The binder covers an exposed face of β-strands, with its flanking loops, on a cold shock domain-containing protein from Lachnospiraceae.

Target sequence: MQGTVKNFGKSYGFICGENDKEYFVHYSNLKAGYKRLHSGDYVEFTPEENDKGLIAVNVVPVLTLKMMKDKARKENLYLKPRKDMFGITVWLVVDQNDVIQAGEQEGMSLRELNEYFS

The starting design is an 82-residue helical minibinder: MSEEERRRFWARLNRLFALLDERYELLEEYREDPNVSEAAIEQVLREIERLKRRIMRLVARYYPGYAAALLAAEEEEEEEEQ

Predicted structure:
């Protein structure tokens, strides 16, 4: 299942799955080599349920800010972070003179950035 | 819970986590700077604890199962710091 990271503190946070359900994620359930997630990250995960609620396991980032920054740099473009109305990170695409190229009204998710640079 | 209540809850929760993340970034920056006083570090730690309590209170009101998960994770964090 895929989803967007809503929030992540020191050791835990929440993912909104593609089914519009929220999943609790603990850092110990991230794939090896990952210690945390960031708001706006696009992830793959296995949905599970325990006595406390819905949880995400085997979590791995599939779209990250670093990936989109690397694509933007190839076109001499830059990403500026914003928060949407729910506090989730989204981005503006700007040029070398800080002129907005995309995302000026609502910002762009990592999925939208991936399509924009595709 | 109504869809409006659910959206308001997640909006509030996401903003609290954003503030918490900013405090953890500031704490990390302060601990690397030799000019930052211990009192300044302690103030950031108090702000972190206040934000954790607000998050816990909000989650416990609407999702008591998740509140239990959060409590367990935070207890584990405290043990790792000892």
């Amino acid at each position: 299942m895929q989803g967007t990271v809503k929030n992540f503190g020191k050791s835990y946070g929440f993912i909104c799955g593609e089914n519009d359900k929220e999943y609790f994620v603990h850092y110990s359930n991230l794939k090896a080599g990952y210690k945390r997630l960031h708001s706006g990250d696009y992830v793959e995960f296995t949905p599970e349920e325990n006595d406390k609620g819905l949880i995400a396991v085997n979590v791995v980032p599939v779209l990250t800010l670093k990936m989109m920054k690397d694509k933007a740099r190839k076109e001499n473009l830059y990403l500026k972070p914003r928060k949407d109305m729910f506090g989730i990170t989204v981005w503006l695409v700007v040029d070398q003179n800080d002129v907005i190229q995309a995302g000026e009204q609502e910002g762009m998710s990592l999925r939208e950035l991936n399509e924009y640079f595709s | 819970m109504s869809e409006e209540e659910r959206r308001r809850f997640w909006a509030r929760l996401n903003r609290l986590f954003a503030l918490l993340d900013e405090r953890y970034e500031l704490l990390e920056e302060y601990r690397e700077d030799p000019n930052v006083s211990e009192a300044a570090i302690e103030q950031v730690l108090r702000e972190i604890e206040r934000l954790k309590r607000r998050i816990m209170r909000l989650v416990a009101r609407y999702y008591p199962g998740y509140a239990a998960a959060l409590l367990a994770a935070e207890e584990e964090e405290e043990e790792e710091e000892q």

The target's Y12, F14 and F24 form an aromatic patch, bordered by polar residues such as N7, K10, E22 and K52 and by a loop carrying F86. The binder lays helices 1 and 3 across this surface. All structures and verdicts on binding here are predictions, untested by experiment. Each mutant is made from, and compared with, the best design so far, called the parent.

## Mutant 1

W10E/L13T/A68D puts polar groups at three binder positions. W10 lies against the target's K6, F14 and E22, L13 against F14, and A68 against K52. The calculation strongly disfavors the mutant and cannot place it reliably. Stripping the hydrophobic cover from target F14 is a plausible cause.

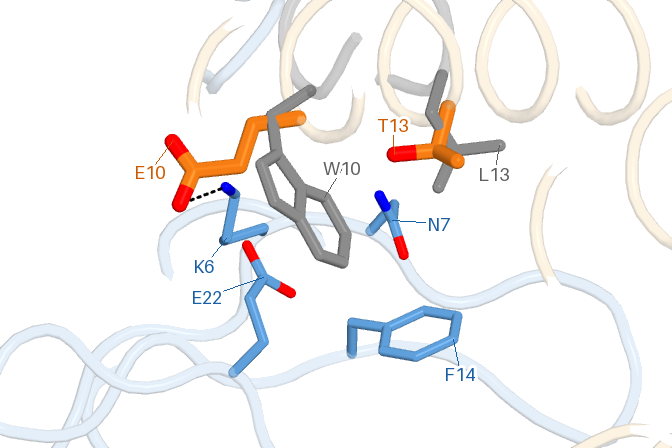
W10E and L13T near target K6, N7, F14 and E22, with old side chains gray, new ones orange and target residues blue. Dashes in these pictures mark polar contacts in a single prediction; the text follows the consensus of the predictions, so the two can differ.

## Mutant 2

N14L/E81L replaces N14, which hydrogen-bonds to target N7 and the F86 backbone, and E81, which forms a salt bridge with target K10. The pair is heavily disfavored. L14 touches target K6, N7 and I88, L81 finds no lasting partner, and binder D21 loses its salt bridge to target R36. Leucine's inability to supply the hydrogen bonds at position 14 may contribute.

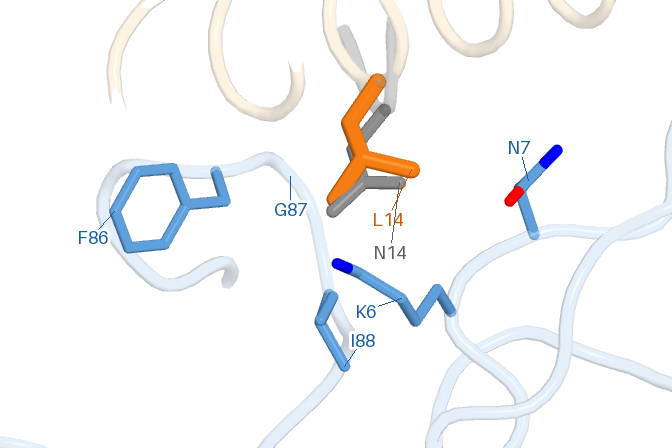
N14L among target K6, N7, F86, G87 and I88.

## Mutant 3

A11M/L13Y enlarges two helix 1 residues, which rest on target F86 and F14 respectively. This is disfavored. Y13 keeps the F14 contact and hydrogen-bonds to target N7, but M11 only grazes M85 and F86, and the salt bridge to target R36 disappears. The added bulk may shift the helix.

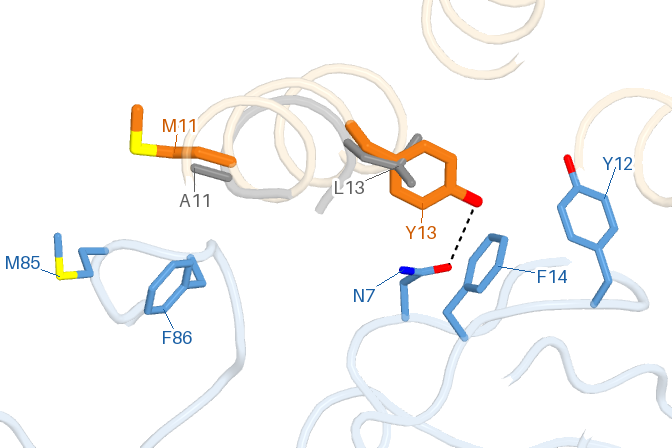
A11M and L13Y with target N7, F14, M85 and F86.

## Mutant 4

G65V/Y66S alters helix 3. G65 just brushes target K52, while Y66 sits on F14, F24 and G53 and hydrogen-bonds to the target backbone at E22 and L54. The mutant is strongly disfavored, with no dependable binding mode. Serine is probably too small to cover the aromatic patch, though the valine may share the blame.

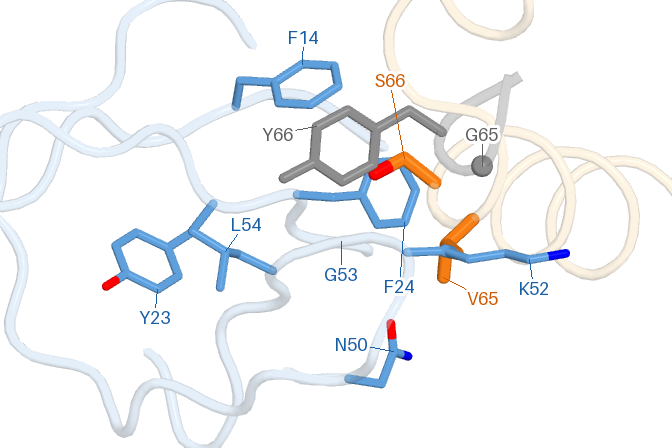
G65V and Y66S beside target F14, F24, K52, G53 and L54.

## Mutant 5

In A11L/E74Y/E77M, the outgoing A11 contacts target F86, E74 hydrogen-bonds to Y12, and E77 lies along K10 while bonding to the side chain and backbone of S11. The calculation disfavors this by a wide margin and finds no convincing complex. Methionine cannot reproduce E77's hydrogen bonds, making it a reasonable suspect.

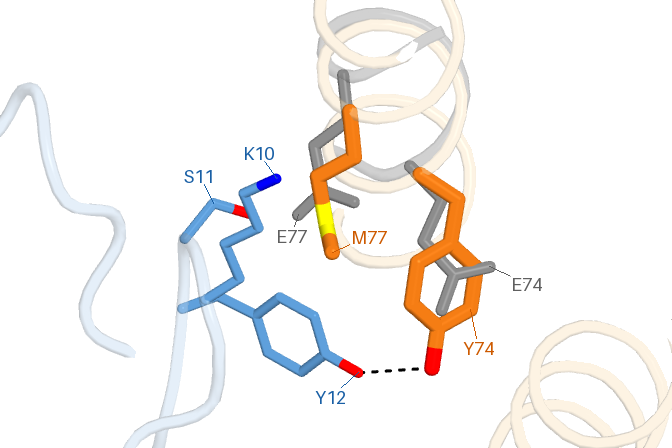
E74Y and E77M by target K10, S11 and Y12.

## Mutant 6

F17M/A68L/A73G removes a ring that spans target N7, F8, G9 and Y12, plus the alanines touching target K52 and Y12. It is strongly disfavored. The binder's placement becomes uncertain, so contacts offer no explanation, although glycine could destabilize helix 3.

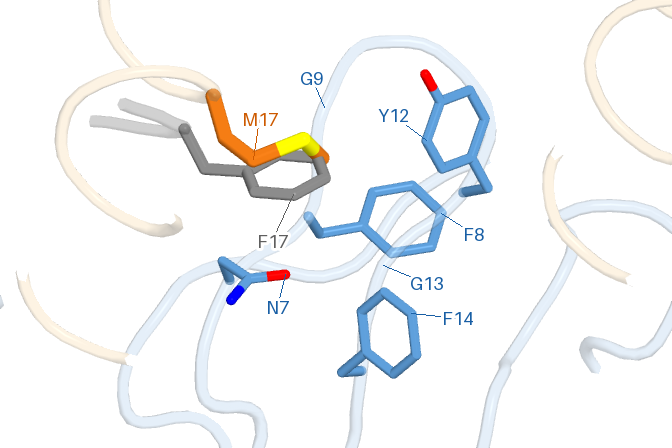
F17M against target N7, F8, G9 and Y12.

## Mutant 7

D21E/G65L/E76A changes the salt-bridge partner of target R36, the glycine near target K52, and the hydrogen-bond partner of target H26. The calculation disfavors it. L65 gains contact with K52 as binder A68 loses it, E21 merely skims target F8 and H38, and A76 holds nothing. The new packing apparently fails to repay the lost polar interactions.

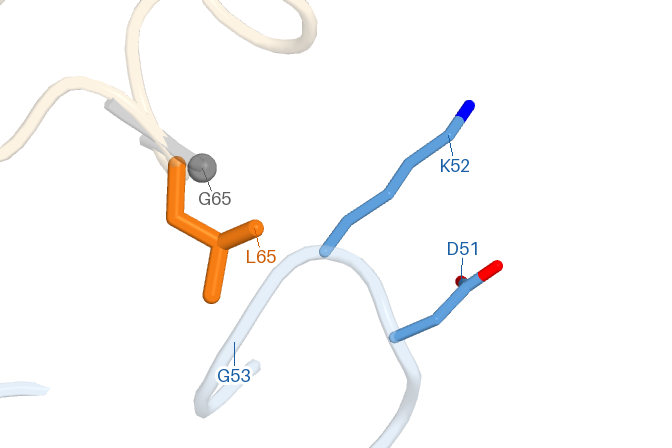
G65L next to target D51, K52 and G53.

## Mutant 8

E74A/E76K takes away the glutamates that hydrogen-bond to target Y12 and H26. The result is heavily disfavored. A74 makes no steady contact, and K76 leans on H26 without a hydrogen bond. Making helix 3 so much less negative may suit this lysine-bordered surface poorly.

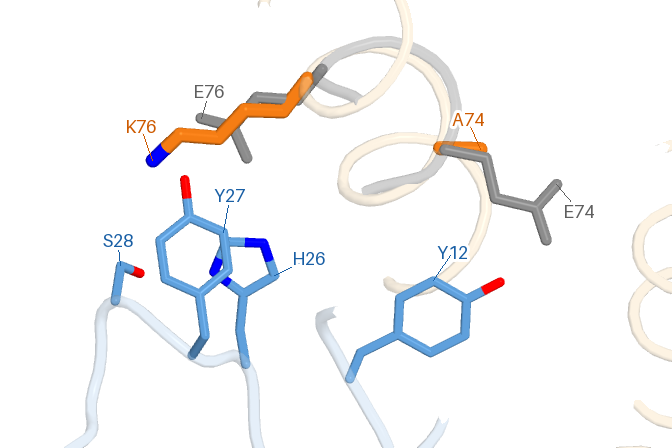
E74A and E76K with target Y12, H26 and Y27.

## Mutant 9

A11L/E81Q concerns the alanine on target F86 and the glutamate paired with target K10. The calculation is essentially indifferent, and the parent stays. L11 still meets F86, whereas Q81 hardly reaches K10. That salt bridge looks dispensable, which points toward N14L as the trouble in mutant 2.

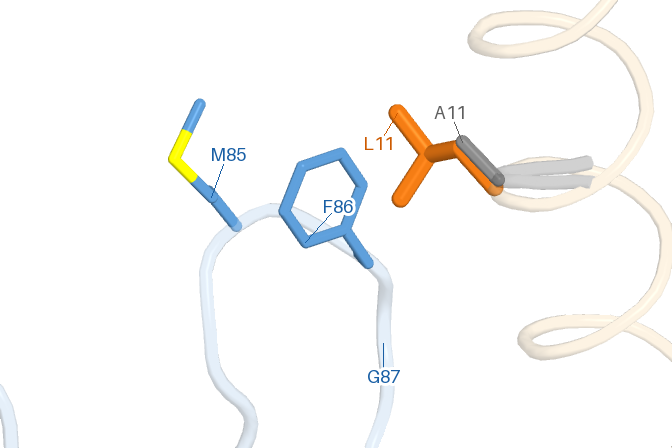
A11L beside target M85, F86 and G87.

## Mutant 10

L20A/L70F exchanges two leucines: L20 lightly touches target G9, and L70 nestles against Y12, F14 and F24. This mutant is strongly disfavored. A20 loses contact, yet F70 keeps the same aromatic partners. The contacts do not explain so large a drop, though the rigid ring may fit awkwardly.

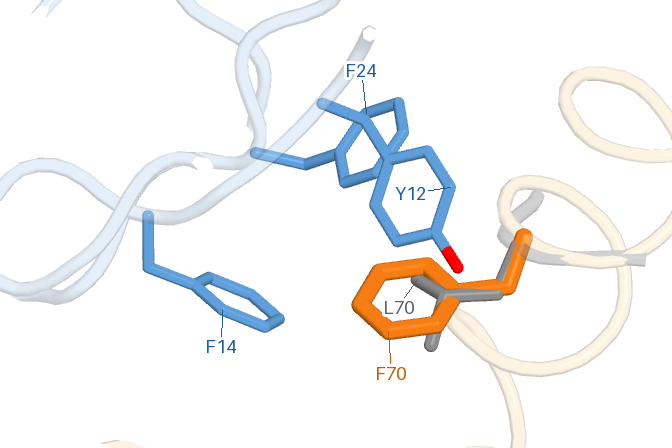
L70F facing target Y12, F14 and F24.

## Mutant 11

D21Y/A69W/E74F introduces aromatics where the binder meets target R36, F24 and Y12, respectively. It is neither favored nor disfavored to any real extent, and is not kept. Y21 hydrogen-bonds to target R36 and H38, W69 extends from F24 to the K52 loop, and F74 stays on Y12. Losses elsewhere, including hydrogen bonds to target L54 and Y27, may cancel these gains.

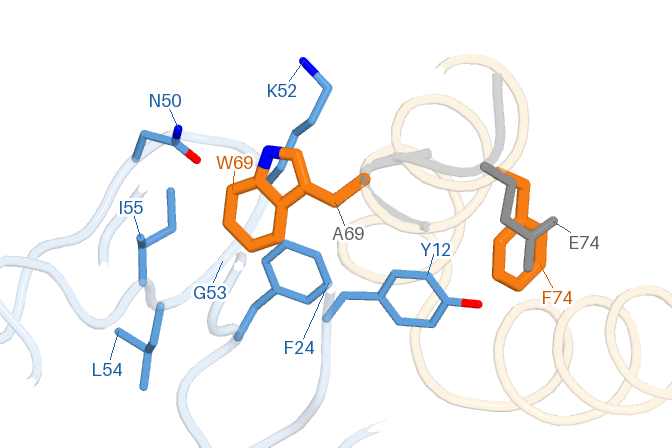
A69W and E74F with target Y12, F24, N50, K52 and I55.

## Mutant 12

E76D/E80A shortens the side chains that hydrogen-bond to target H26 and Y27. The prediction scarcely moves, so the parent remains. D76 is only marginally in reach of H26 and A80 has no stable partner, suggesting that these peripheral bonds contribute little.

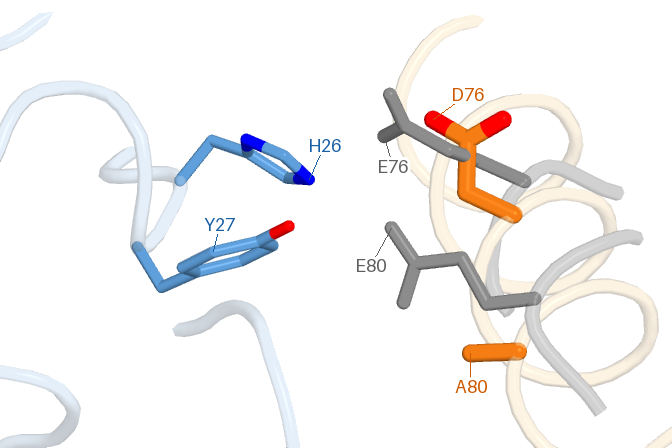
E76D and E80A near target H26 and Y27.

## Mutant 13

R7I/N14T/A69L replaces R7, which grazes target F86, N14, which bonds to N7 and the F86 backbone, and A69, which sits on F24. The calculation favors it, and it becomes the parent. I7 settles against F86, T14 retains the hydrogen bond to N7, and L69 reaches target K52 as well as F24. Extra hydrophobic contact with a polar anchor preserved is the likely benefit, but no single replacement can be credited.

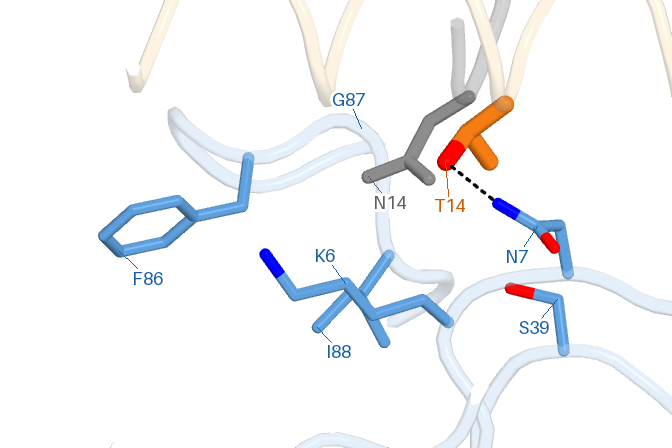
N14T among target K6, N7, F86 and G87.

## Mutant 14

R6K/F17W changes the arginine paired with target E22 and the ring lying over target N7, F8, G9 and Y12. Against the new parent, it is disfavored. Binder K6 loses the salt bridge, W17 touches target N7 and F14, and binder I7, A11 and L13 lose their packing. The larger ring may lever helix 1 away.

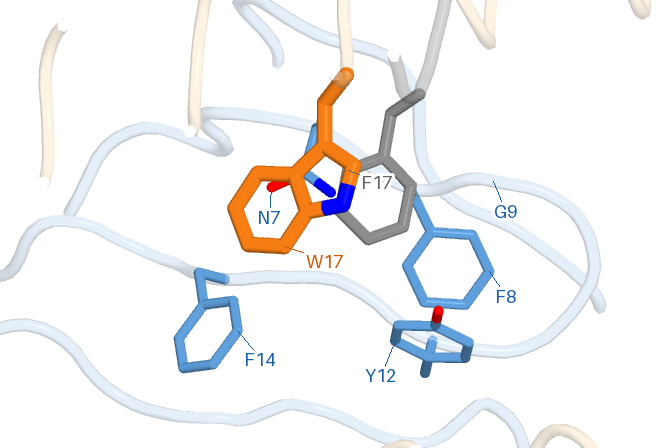
F17W with target N7, G9, Y12 and F14.

## Mutant 15

F17L/E74N replaces that same ring, along with the glutamate bonded to target Y12. This combination is favored, and both replacements carry forward. L17 keeps target N7, G9 and Y12, while N74 only brushes Y12. Binder T14 gains a hydrogen bond to the target's F86 backbone and binder D21 meets G9, although E80 and E81 lose their polar contacts. Leucine's compact, branched shape may let helix 1 seat better.

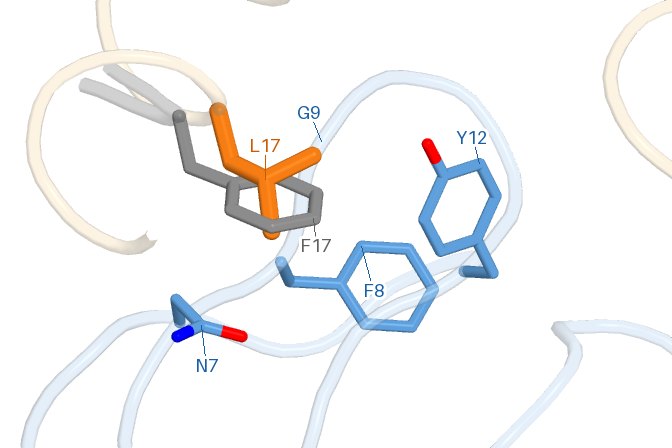
F17L against target N7, F8, G9 and Y12.

## Mutant 16

R6V/W10R removes the salt-bridge partner of target E22 and the tryptophan spanning target K6, F14 and E22. The calculation strongly disfavors it, giving no trustworthy arrangement of the two chains. As in mutant 1, loss of the broad indole is a likely cause, though neither mutant isolates it.

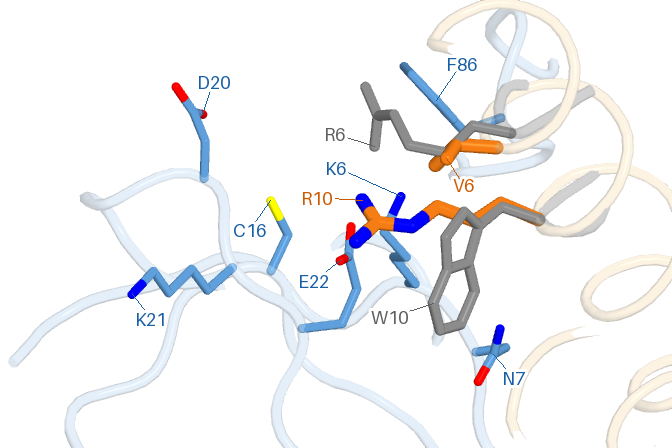
R6V and W10R, laid onto the parent's pose, near target K6, D20, E22 and F86.

## Mutant 17

Y66F/L70V trims Y66, which covers target F14 and F24, and L70, which contacts both of those and Y12. The calculation favors the pair, making this the new parent. F66 lies against target F14, E22 and F24 without a hydroxyl, and V70 touches only Y12. The ring at 66 thus seems to matter more than its hydrogen bonds, and valine may ease crowding, consistent with mutant 10.

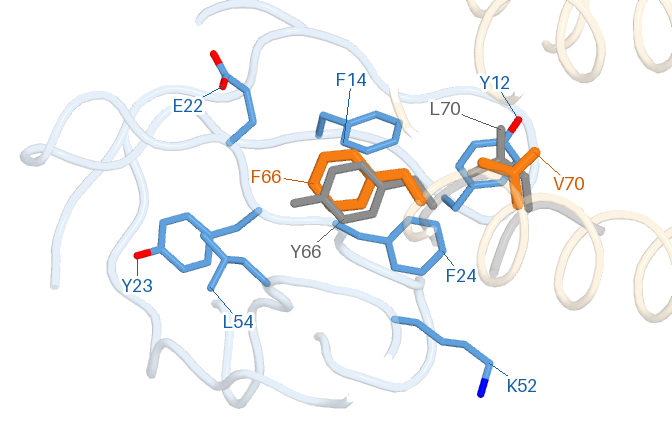
Y66F and L70V over target Y12, F14, E22 and F24.

## Mutant 18

R6M/E77R replaces R6, which pairs with target E22 but sits near the like-charged K6, and E77, which lies along target K10 and bonds to S11. It is heavily disfavored. M6 only skims target F86, while R77 loses the S11 bonds and brings positive charge up to K10. Repulsion and the loss of both polar anchors probably combine.

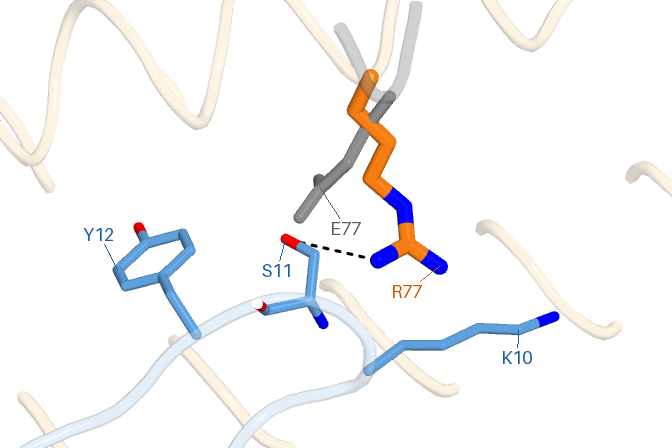
E77R beside target K10, S11 and Y12.

## What this target wants

The best design is mutant 17, which carries R7I/N14T/F17L/Y66F/A69L/L70V/E74N. The calculation strongly favors it over the start and models its interface with confidence.

Final sequence: MSEEERIRFWARLTRLLALLDERYELLEEYREDPNVSEAAIEQVLREIERLKRRIMRLVARYYPGFAALVLAANEEEEEEEQ

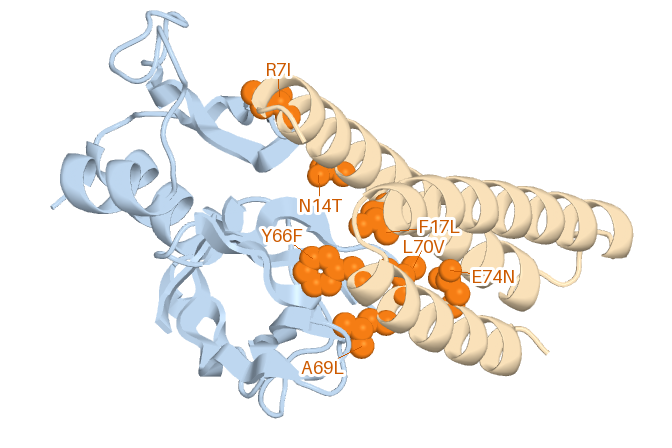
The final complex, with the target pale blue, the binder pale orange and side chains that differ from the start as orange spheres.

The predictions favor a hydrophobic center of well-matched size: binder W10, L13 and an aromatic ring at 66 over the target's F14 and F24, with moderate aliphatic residues at 7, 17, 69 and 70. Around it, they favor a small hydrogen-bonding residue at 14 for target N7, arginine at 6 for target E22, and glutamate at 77 for target K10 and S11. The polar contacts of binder positions 74, 76, 80 and 81 appear more negotiable.

Because replacements always came in groups, these assignments are inferences. On that basis, the predictions argue against losing the rings at 10 or 66, placing bulkier rings at 13, 17 or 70, making 14 nonpolar, or putting positive charge at 76 or 77.